# A nanobody at the active site of *Xylella fastidiosa* phosphoglycerate mutase

A catalytic histidine, which carries a phosphoryl group during turnover, marks the active site of 2,3-bisphosphoglycerate-dependent phosphoglycerate mutase from *Xylella fastidiosa*. Variants of a 122-residue nanobody were compared against this site. All structures and binding effects were computed, and none was measured at the bench.

Target sequence: MTRKLVLLRHGQSQWNSMNRFTGWVDIGLTEQGHQEATMAGHLMKEEGLEFDVAHTSLLKRAIHTLQDALKALDQDWLPIYKSWRLNERHYGALQGLDKIDTAAKHGEEQVNIWRRSYDIQPPPIDLDDPSHPMRDRRYAALDRKVLPVTESLKNTLERVLPYWNDAIAPQLNDNKTVLISAHGNSLRALYKYLNQESDEKILNVNIPTGIPLLFELSDTLQVVSYRYLGDPDAAQRASEMVANQGKAK

Starting nanobody: EVQLVESGGGLVQPGGSLTLSCAASGFTFSTYDMAWYRQAPGKKRELVAGILLFGVTYYADSVKGRFTISRDNAKNSVYLQMNSLRAEDTAVYYCAAQKQSVDGDGYGEIYWGQGTLVTVSS

Co-folded model of the target and the binder:
Amino acid sequence: MTRKLVLLRHGQSQWNSMNRFTGWVDIGLTEQGHQEATMAGHLMKEEGLEFDVAHTSLLKRAIHTLQDALKALDQDWLPIYKSWRLNERHYGALQGLDKIDTAAKHGEEQVNIWRRSYDIQPPPIDLDDPSHPMRDRRYAALDRKVLPVTESLKNTLERVLPYWNDAIAPQLNDNKTVLISAHGNSLRALYKYLNQESDEKILNVNIPTGIPLLFELSDTLQVVSYRYLGDPDAAQRASEMVANQGKAK
Amino acid sequence: EVQLVESGGGLVQPGGSLTLSCAASGFTFSTYDMAWYRQAPGKKRELVAGILLFGVTYYADSVKGRFTISRDNAKNSVYLQMNSLRAEDTAVYYCAAQKQSVDGDGYGEIYWGQGTLVTVSS
Repeated sequence: MTRKLVLLRHGQSQWNSMNRFTGWVDIGLTEQGHQEATMAGHLMKEEGLEFDVAHTSLLKRAIHTLQDALKALDQDWLPIYKSWRLNERHYGALQGLDKIDTAAKHGEEQVNIWRRSYDIQPPPIDLDDPSHPMRDRRYAALDRKVLPVTESLKNTLERVLPYWNDAIAPQLNDNKTVLISAHGNSLRALYKYLNQESDEKILNVNIPTGIPLLFELSDTLQVVSYRYLGDPDAAQRASEMVANQGKAK
Repeated sequence: EVQLVESGGGLVQPGGSLTLSCAASGFTFSTYDMAWYRQAPGKKRELVAGILLFGVTYYADSVKGRFTISRDNAKNSVYLQMNSLRAEDTAVYYCAAQKQSVDGDGYGEIYWGQGTLVTVSS
């Protein structure tokens, strides 16, 4: 019997639709984003998924995606845990800028380095920046040393993994089915860890908005298989998994 | 150059049907999410329907059960079948295309077509 984990990237946000870096800025979903989240819930319901627990970030686009998905699942009653460790990658001074303005200011090659490097940070925000997390009450209990002013993908992975180890993995080991609603980079961090992807290969992984990613894990939390829901071959792969569970033909 | 060209609009009576088409060029069609939006005079542009990369569809509540979005990657085209049309469906309909960013924090720029007018009147 495999253990089930679903990763769900939040639906379109208002700054996604304007092609702006968002990071830790708390931008809400568009109407399209809400519809994507609701459809994700319907896909999970059609799969027959029954969750025991959900996790999300402290950012509303991920929280609202989870709420929309759970409503469609008729599983709103689940325990829900929220953690800053599942927040999106902090994009430093790039937050709020669109690709065109950013490329005009810093050069297209430099922007690609910041967006597509594993361990290179964007320029940091200034200490007096109004958006600095130290000024946000949701982070008031955190040690100021852990509050980012910028992150590489590597930095994001490093702050996500303790939450995986301390909060999520124990629930999977207790045979709970887990749903995580989070962000593109924070979910890529988990994807990299689970699949043991190299620093180079993770740069080419895309986790689409609004399409749930189902992992089936062994009792040692090794990946047995994973697939996107709504994949045209999903029924074929599910049938093959049932056939391989040791049944005599 | 990215181009989205809508067609199939026109005048139709209430309860009638139309099929809208959007022909796309200048990008790898199969890697883009596609959507239809509409804008009635004096109103904001609103979502009608979308179709994601893997064929997952979604609809605005006002059109569910009446409209169907589909795509044909071989023809680089997206379609909107509109049935049981109502006067409130009168609008300019726009095709939109957007690629999700691999860097995890967003979508690319939205490309828009020029629009095709649908008028529903007796």

Numbering is sequential along each chain, and mutations always refer to the nanobody. In the starting model, CDR3 reached into a pocket lined by target Arg9, Tyr91, Arg115 and Arg188, while CDR2 and nearby framework residues lay against the target helix bearing Gln32 to Met39. Each design was made from, and compared with, the best so far, termed the incumbent.

## The helix face and the CDR3 tip

Y58R, in CDR2, came out far behind in the prediction. Tyr58 had hydrogen-bonded to target Gln32 and rested against Gln32, Gln35 and Glu36, whereas the arginine variant could not be placed reliably. A flexible, charged chain was probably a poor substitute for a flat ring, even with a glutamate nearby.

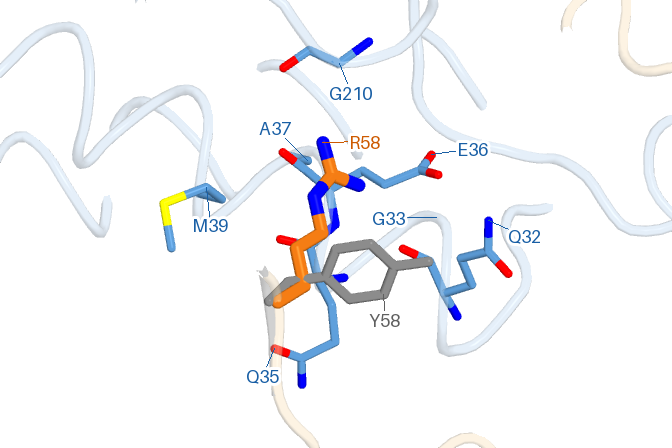
Y58R laid onto the earlier pose, with the old side chain gray, the new one orange and target residues, including Gln32, Gln35 and Glu36, blue. Only one of the repeated predictions is pictured each time, with dashes for its possible hydrogen bonds; the text goes by what most predictions agree on, which may be fewer bonds.

Predicted affinity decreased sharply with L52V/D105R. Leu52 in CDR2 had touched target Ile211, and Asp105 in CDR3 had lain against target Thr22 and Tyr91, hydrogen-bonding to the Thr22 backbone. No dependable pose emerged, so the effects of shortening one side chain and reversing the other's charge could not be separated.

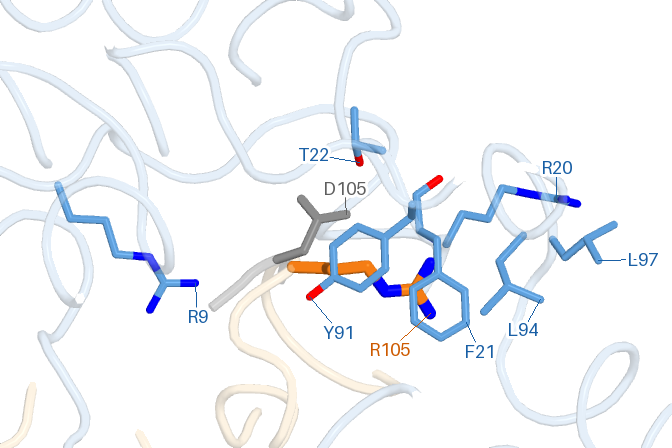
D105R laid onto the earlier pose, among target Arg9, Thr22 and Tyr91.

G104D, at the CDR3 tip, came out ahead in the prediction and became the incumbent. Gly104 had made backbone hydrogen bonds to target Arg9 and Gly184, while the aspartate leaned on target Tyr91 instead. Neighboring binder Asp105 gained a hydrogen bond to target Thr22 and a salt bridge to Arg61. The added negative charge plausibly suited this arginine-rich pocket.

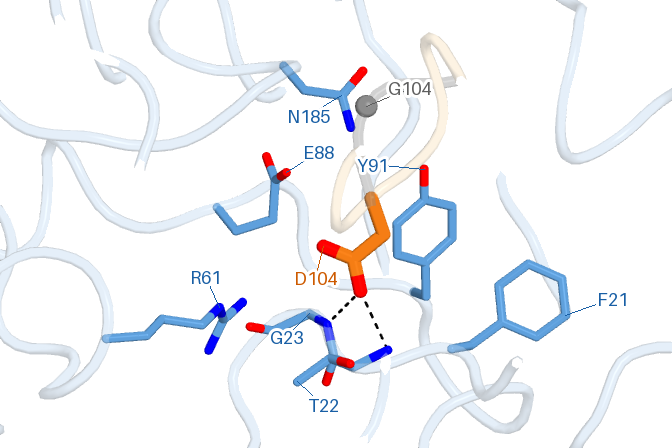
G104D with target Thr22, Arg61, Glu88 and Tyr91.

With D104Y/G106D, predicted affinity was lower. Tyr104 exchanged the contact with target Tyr91 for packing against Gly184, Asn185, Arg188 and Asn206. Asp106, replacing a glycine that only grazed the enzyme, formed a salt bridge to target Lys99. These new contacts did not explain the decline, although losing the acid at position 104 may have contributed.

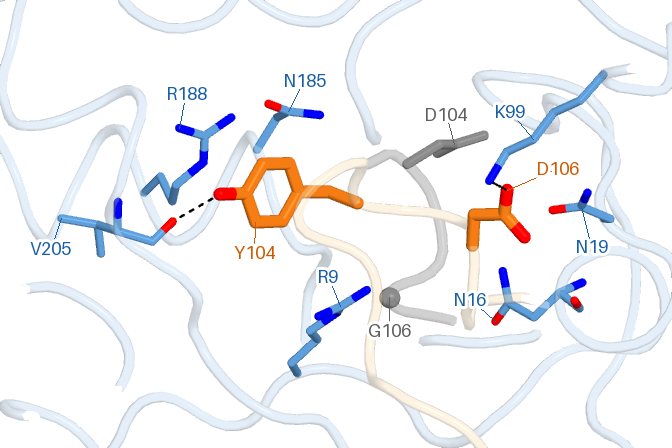
D104Y/G106D with target Lys99, Asn185 and Arg188.

D105S/G106R was far inferior by the score. It removed the carboxylate that had paired with target Arg61 and put a bulky cation where glycine had sat near target Arg9. The complex could not be modelled with confidence, and either mutation might have upset the charge match.

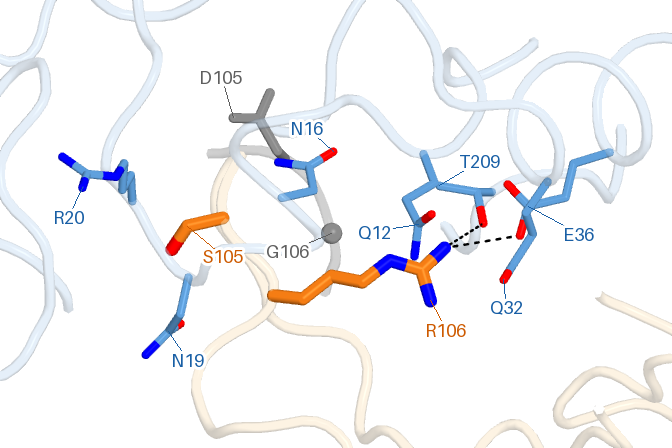
D105S/G106R with target Gln12, Asn16 and Arg20.

## The pocket rim and the adjoining helix

Q100E/G106S, both in CDR3, was predicted to be very harmful. Gln100 had packed against target Pro208 and hydrogen-bonded to Thr209, including its backbone, while Gly106 had made little contact. Glutamate lacks the amide's hydrogen-bond donor, and serine restricts the backbone more than glycine, but without a trustworthy pose the cause remained open.

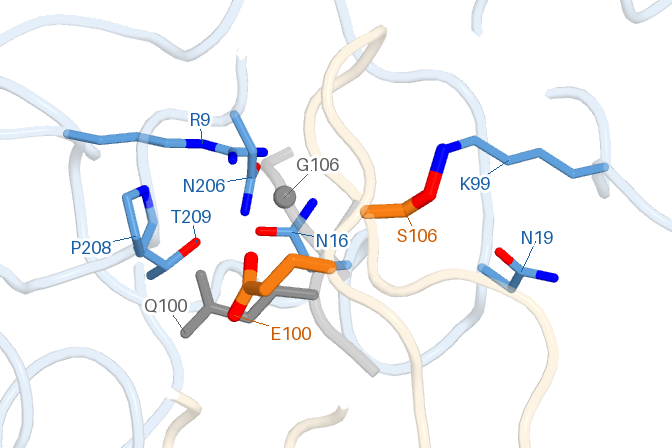
Q100E/G106S with target Asn16, Pro208 and Thr209.

The Y58R/G106L design fell far behind in the prediction and had no well-defined binding mode. It again removed the ring that covered target Gln32, Gln35 and Glu36. Because Y58R alone had already been costly, the result said little about leucine at binder position 106.

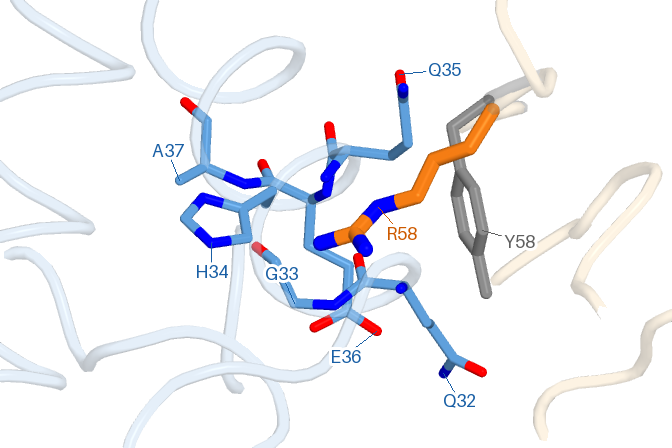
Y58R laid onto the earlier pose, beside target Gln32, Gln35 and Glu36.

Y58F was predicted to be harmless, finishing about level with the incumbent, which kept its tyrosine. Phenylalanine gave up the hydrogen bond to target Gln32 but preserved the packing on Gln32, Gln35 and Glu36. The ring therefore seemed to matter more than its hydroxyl.

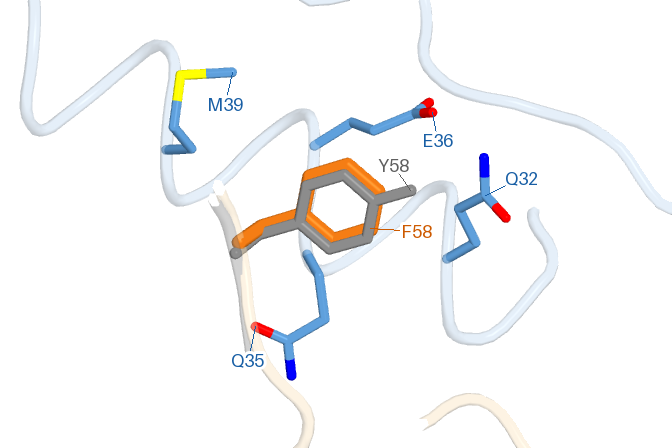
Y58F against target Gln32, Gln35, Glu36 and Met39.

Predicted affinity was much lower for Q100R. The glutamine's contacts with target Pro208 and Thr209 gave way to an uncertain pose. Together with the design containing Q100E, this suggested that the rim loop prefers a neutral amide to a charged group.

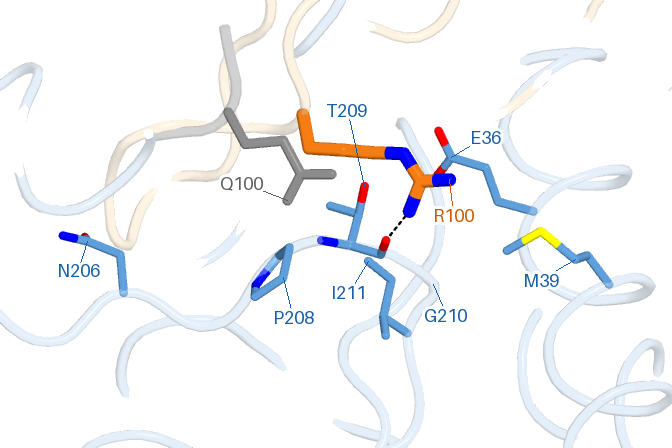
Q100R near target Pro208, Thr209 and Ile211.

## The basic wall of the pocket

V102P, in CDR3, increased predicted affinity and joined G104D in the incumbent. Valine had rested on target Val205 and Asn206, whereas proline packed against Arg188 and retained the backbone hydrogen bond to that residue. Closer engagement of the basic wall may have outweighed the loss of packing between binder Asp105 and target Thr22.

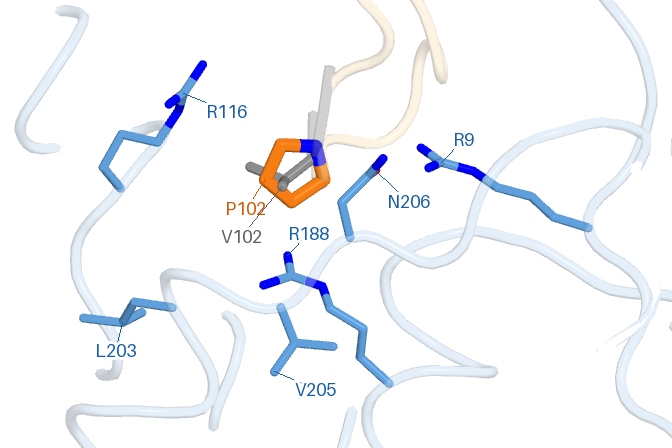
V102P with target Arg188, Val205 and Asn206.

P102D/I110D was superior by the score, and both mutations were carried forward. Asp102 kept the backbone bond to target Arg188 and added a salt bridge to Arg116. Farther along CDR3, Ile110 had touched target Ser17, but Asp110 found no lasting partner. The salt bridge offered a plausible explanation, though neither mutation was tested alone.

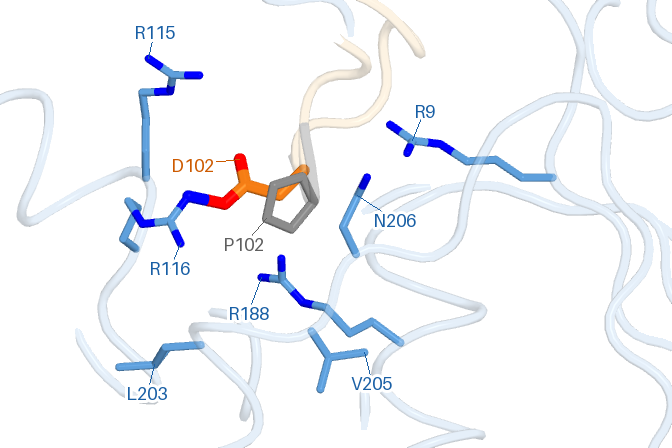
P102D with target Arg115, Arg116 and Arg188.

D103N caused a large decrease in predicted affinity. Asp103 had formed salt bridges to target Lys99 and Arg115. Asparagine made neither, instead lying against target Arg188 with a backbone hydrogen bond to Asn185, and binder Asp102 lost its own bond to Arg188. Since the two side chains are nearly the same size, charge was probably decisive.

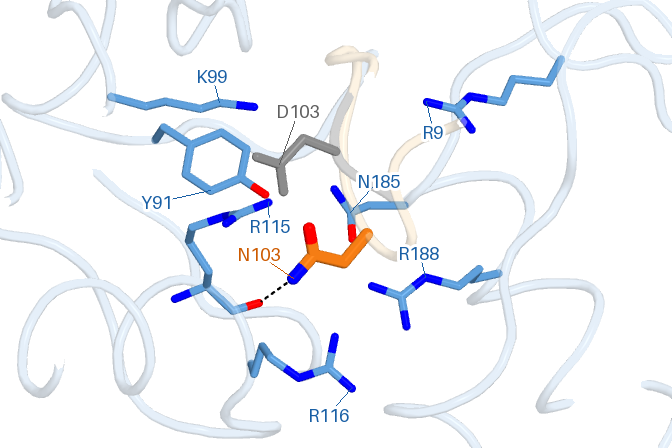
D103N with target Lys99, Arg115, Asn185 and Arg188.

## The CDR2 contact patch and the pocket floor

Y58V came out far behind the incumbent in the prediction. Valine still touched target Gln35, Glu36 and Met39 but no longer reached Gln32, and binder Leu52 lost its packing on target Met39 and Ile211. A short, branched side chain apparently could not span the helix face as the ring had.

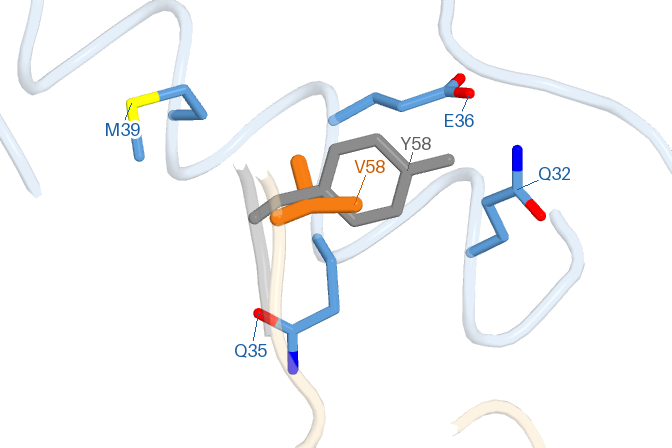
Y58V against target Gln32, Gln35, Glu36 and Met39.

D104K was predicted to be harmful. In the incumbent, Asp104 now formed a salt bridge to target Arg61 and a hydrogen bond to the Gly23 backbone, despite lying close to acidic Glu88. Lysine made only a backbone hydrogen bond to target Arg9 and did not pair with Glu88. The surrounding arginines seemed to govern the charge preference here.

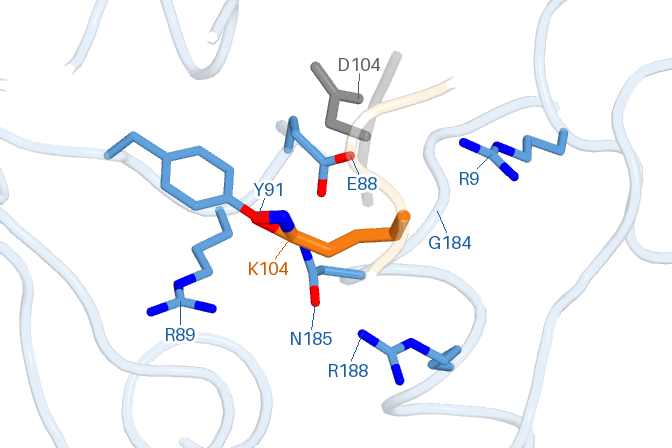
D104K, with the old binder laid onto the new pose, among target Arg9, Glu88 and Tyr91.

For Y58T, predicted affinity was far lower. The tyrosine had covered target Gln32, Gln35, Glu36 and Met39, and no reliable placement was found with threonine. A hydroxyl on a small side chain appeared unable to replace the aromatic surface.

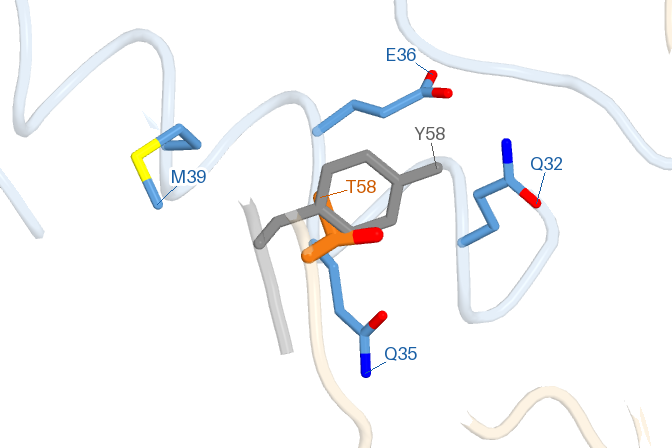
Y58T beside target Gln32, Gln35, Glu36 and Met39.

## The interface as a whole

The best design carried V102D/G104D/I110D relative to the starting nanobody and came out far ahead of it in the prediction, with a confidently modelled interface.

Final sequence: EVQLVESGGGLVQPGGSLTLSCAASGFTFSTYDMAWYRQAPGKKRELVAGILLFGVTYYADSVKGRFTISRDNAKNSVYLQMNSLRAEDTAVYYCAAQKQSDDDDGYGEDYWGQGTLVTVSS

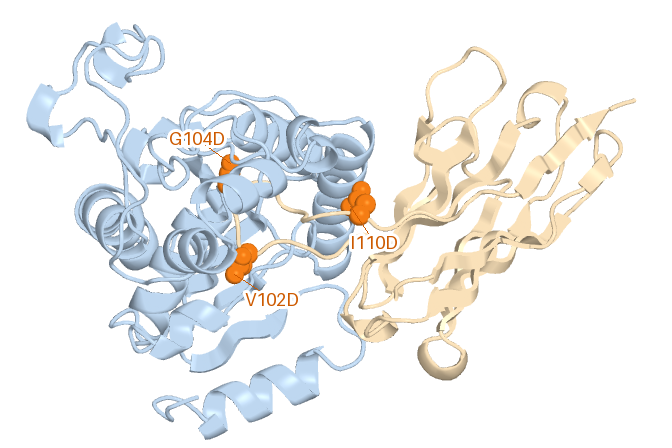
The whole final complex, with the target pale blue, the binder pale orange and the side chains that differ from the start as orange spheres.

The predictions favored an acidic CDR3 tip in the basic pocket. Binder Asp102 paired with target Arg116, binder Asp103 with target Lys99 and Arg115, and binder Asp104 with target Arg61, while binder Asp105 hydrogen-bonded to target Thr22. Single mutations supported the acids at positions 103 and 104, whereas the evidence for those at 102 and 105 came from paired changes.

Outside the pocket, the predictions favored an aromatic ring, tyrosine or phenylalanine, at binder position 58, and glutamine at position 100 beside target Thr209. Binder Leu52, Phe54 and Val56 covered the hydrophobic patch around target Met39 and Ile211, and binder Tyr107 hydrogen-bonded to target Glu36, although none was varied alone.

The changes to avoid, by the same predictions, were small or charged replacements for the ring at 58, loss of the charge at 103, and basic residues at 100 or in the CDR3 tip. Glycine remained the safest choice at 106, with the caveat that every replacement there had accompanied another mutation.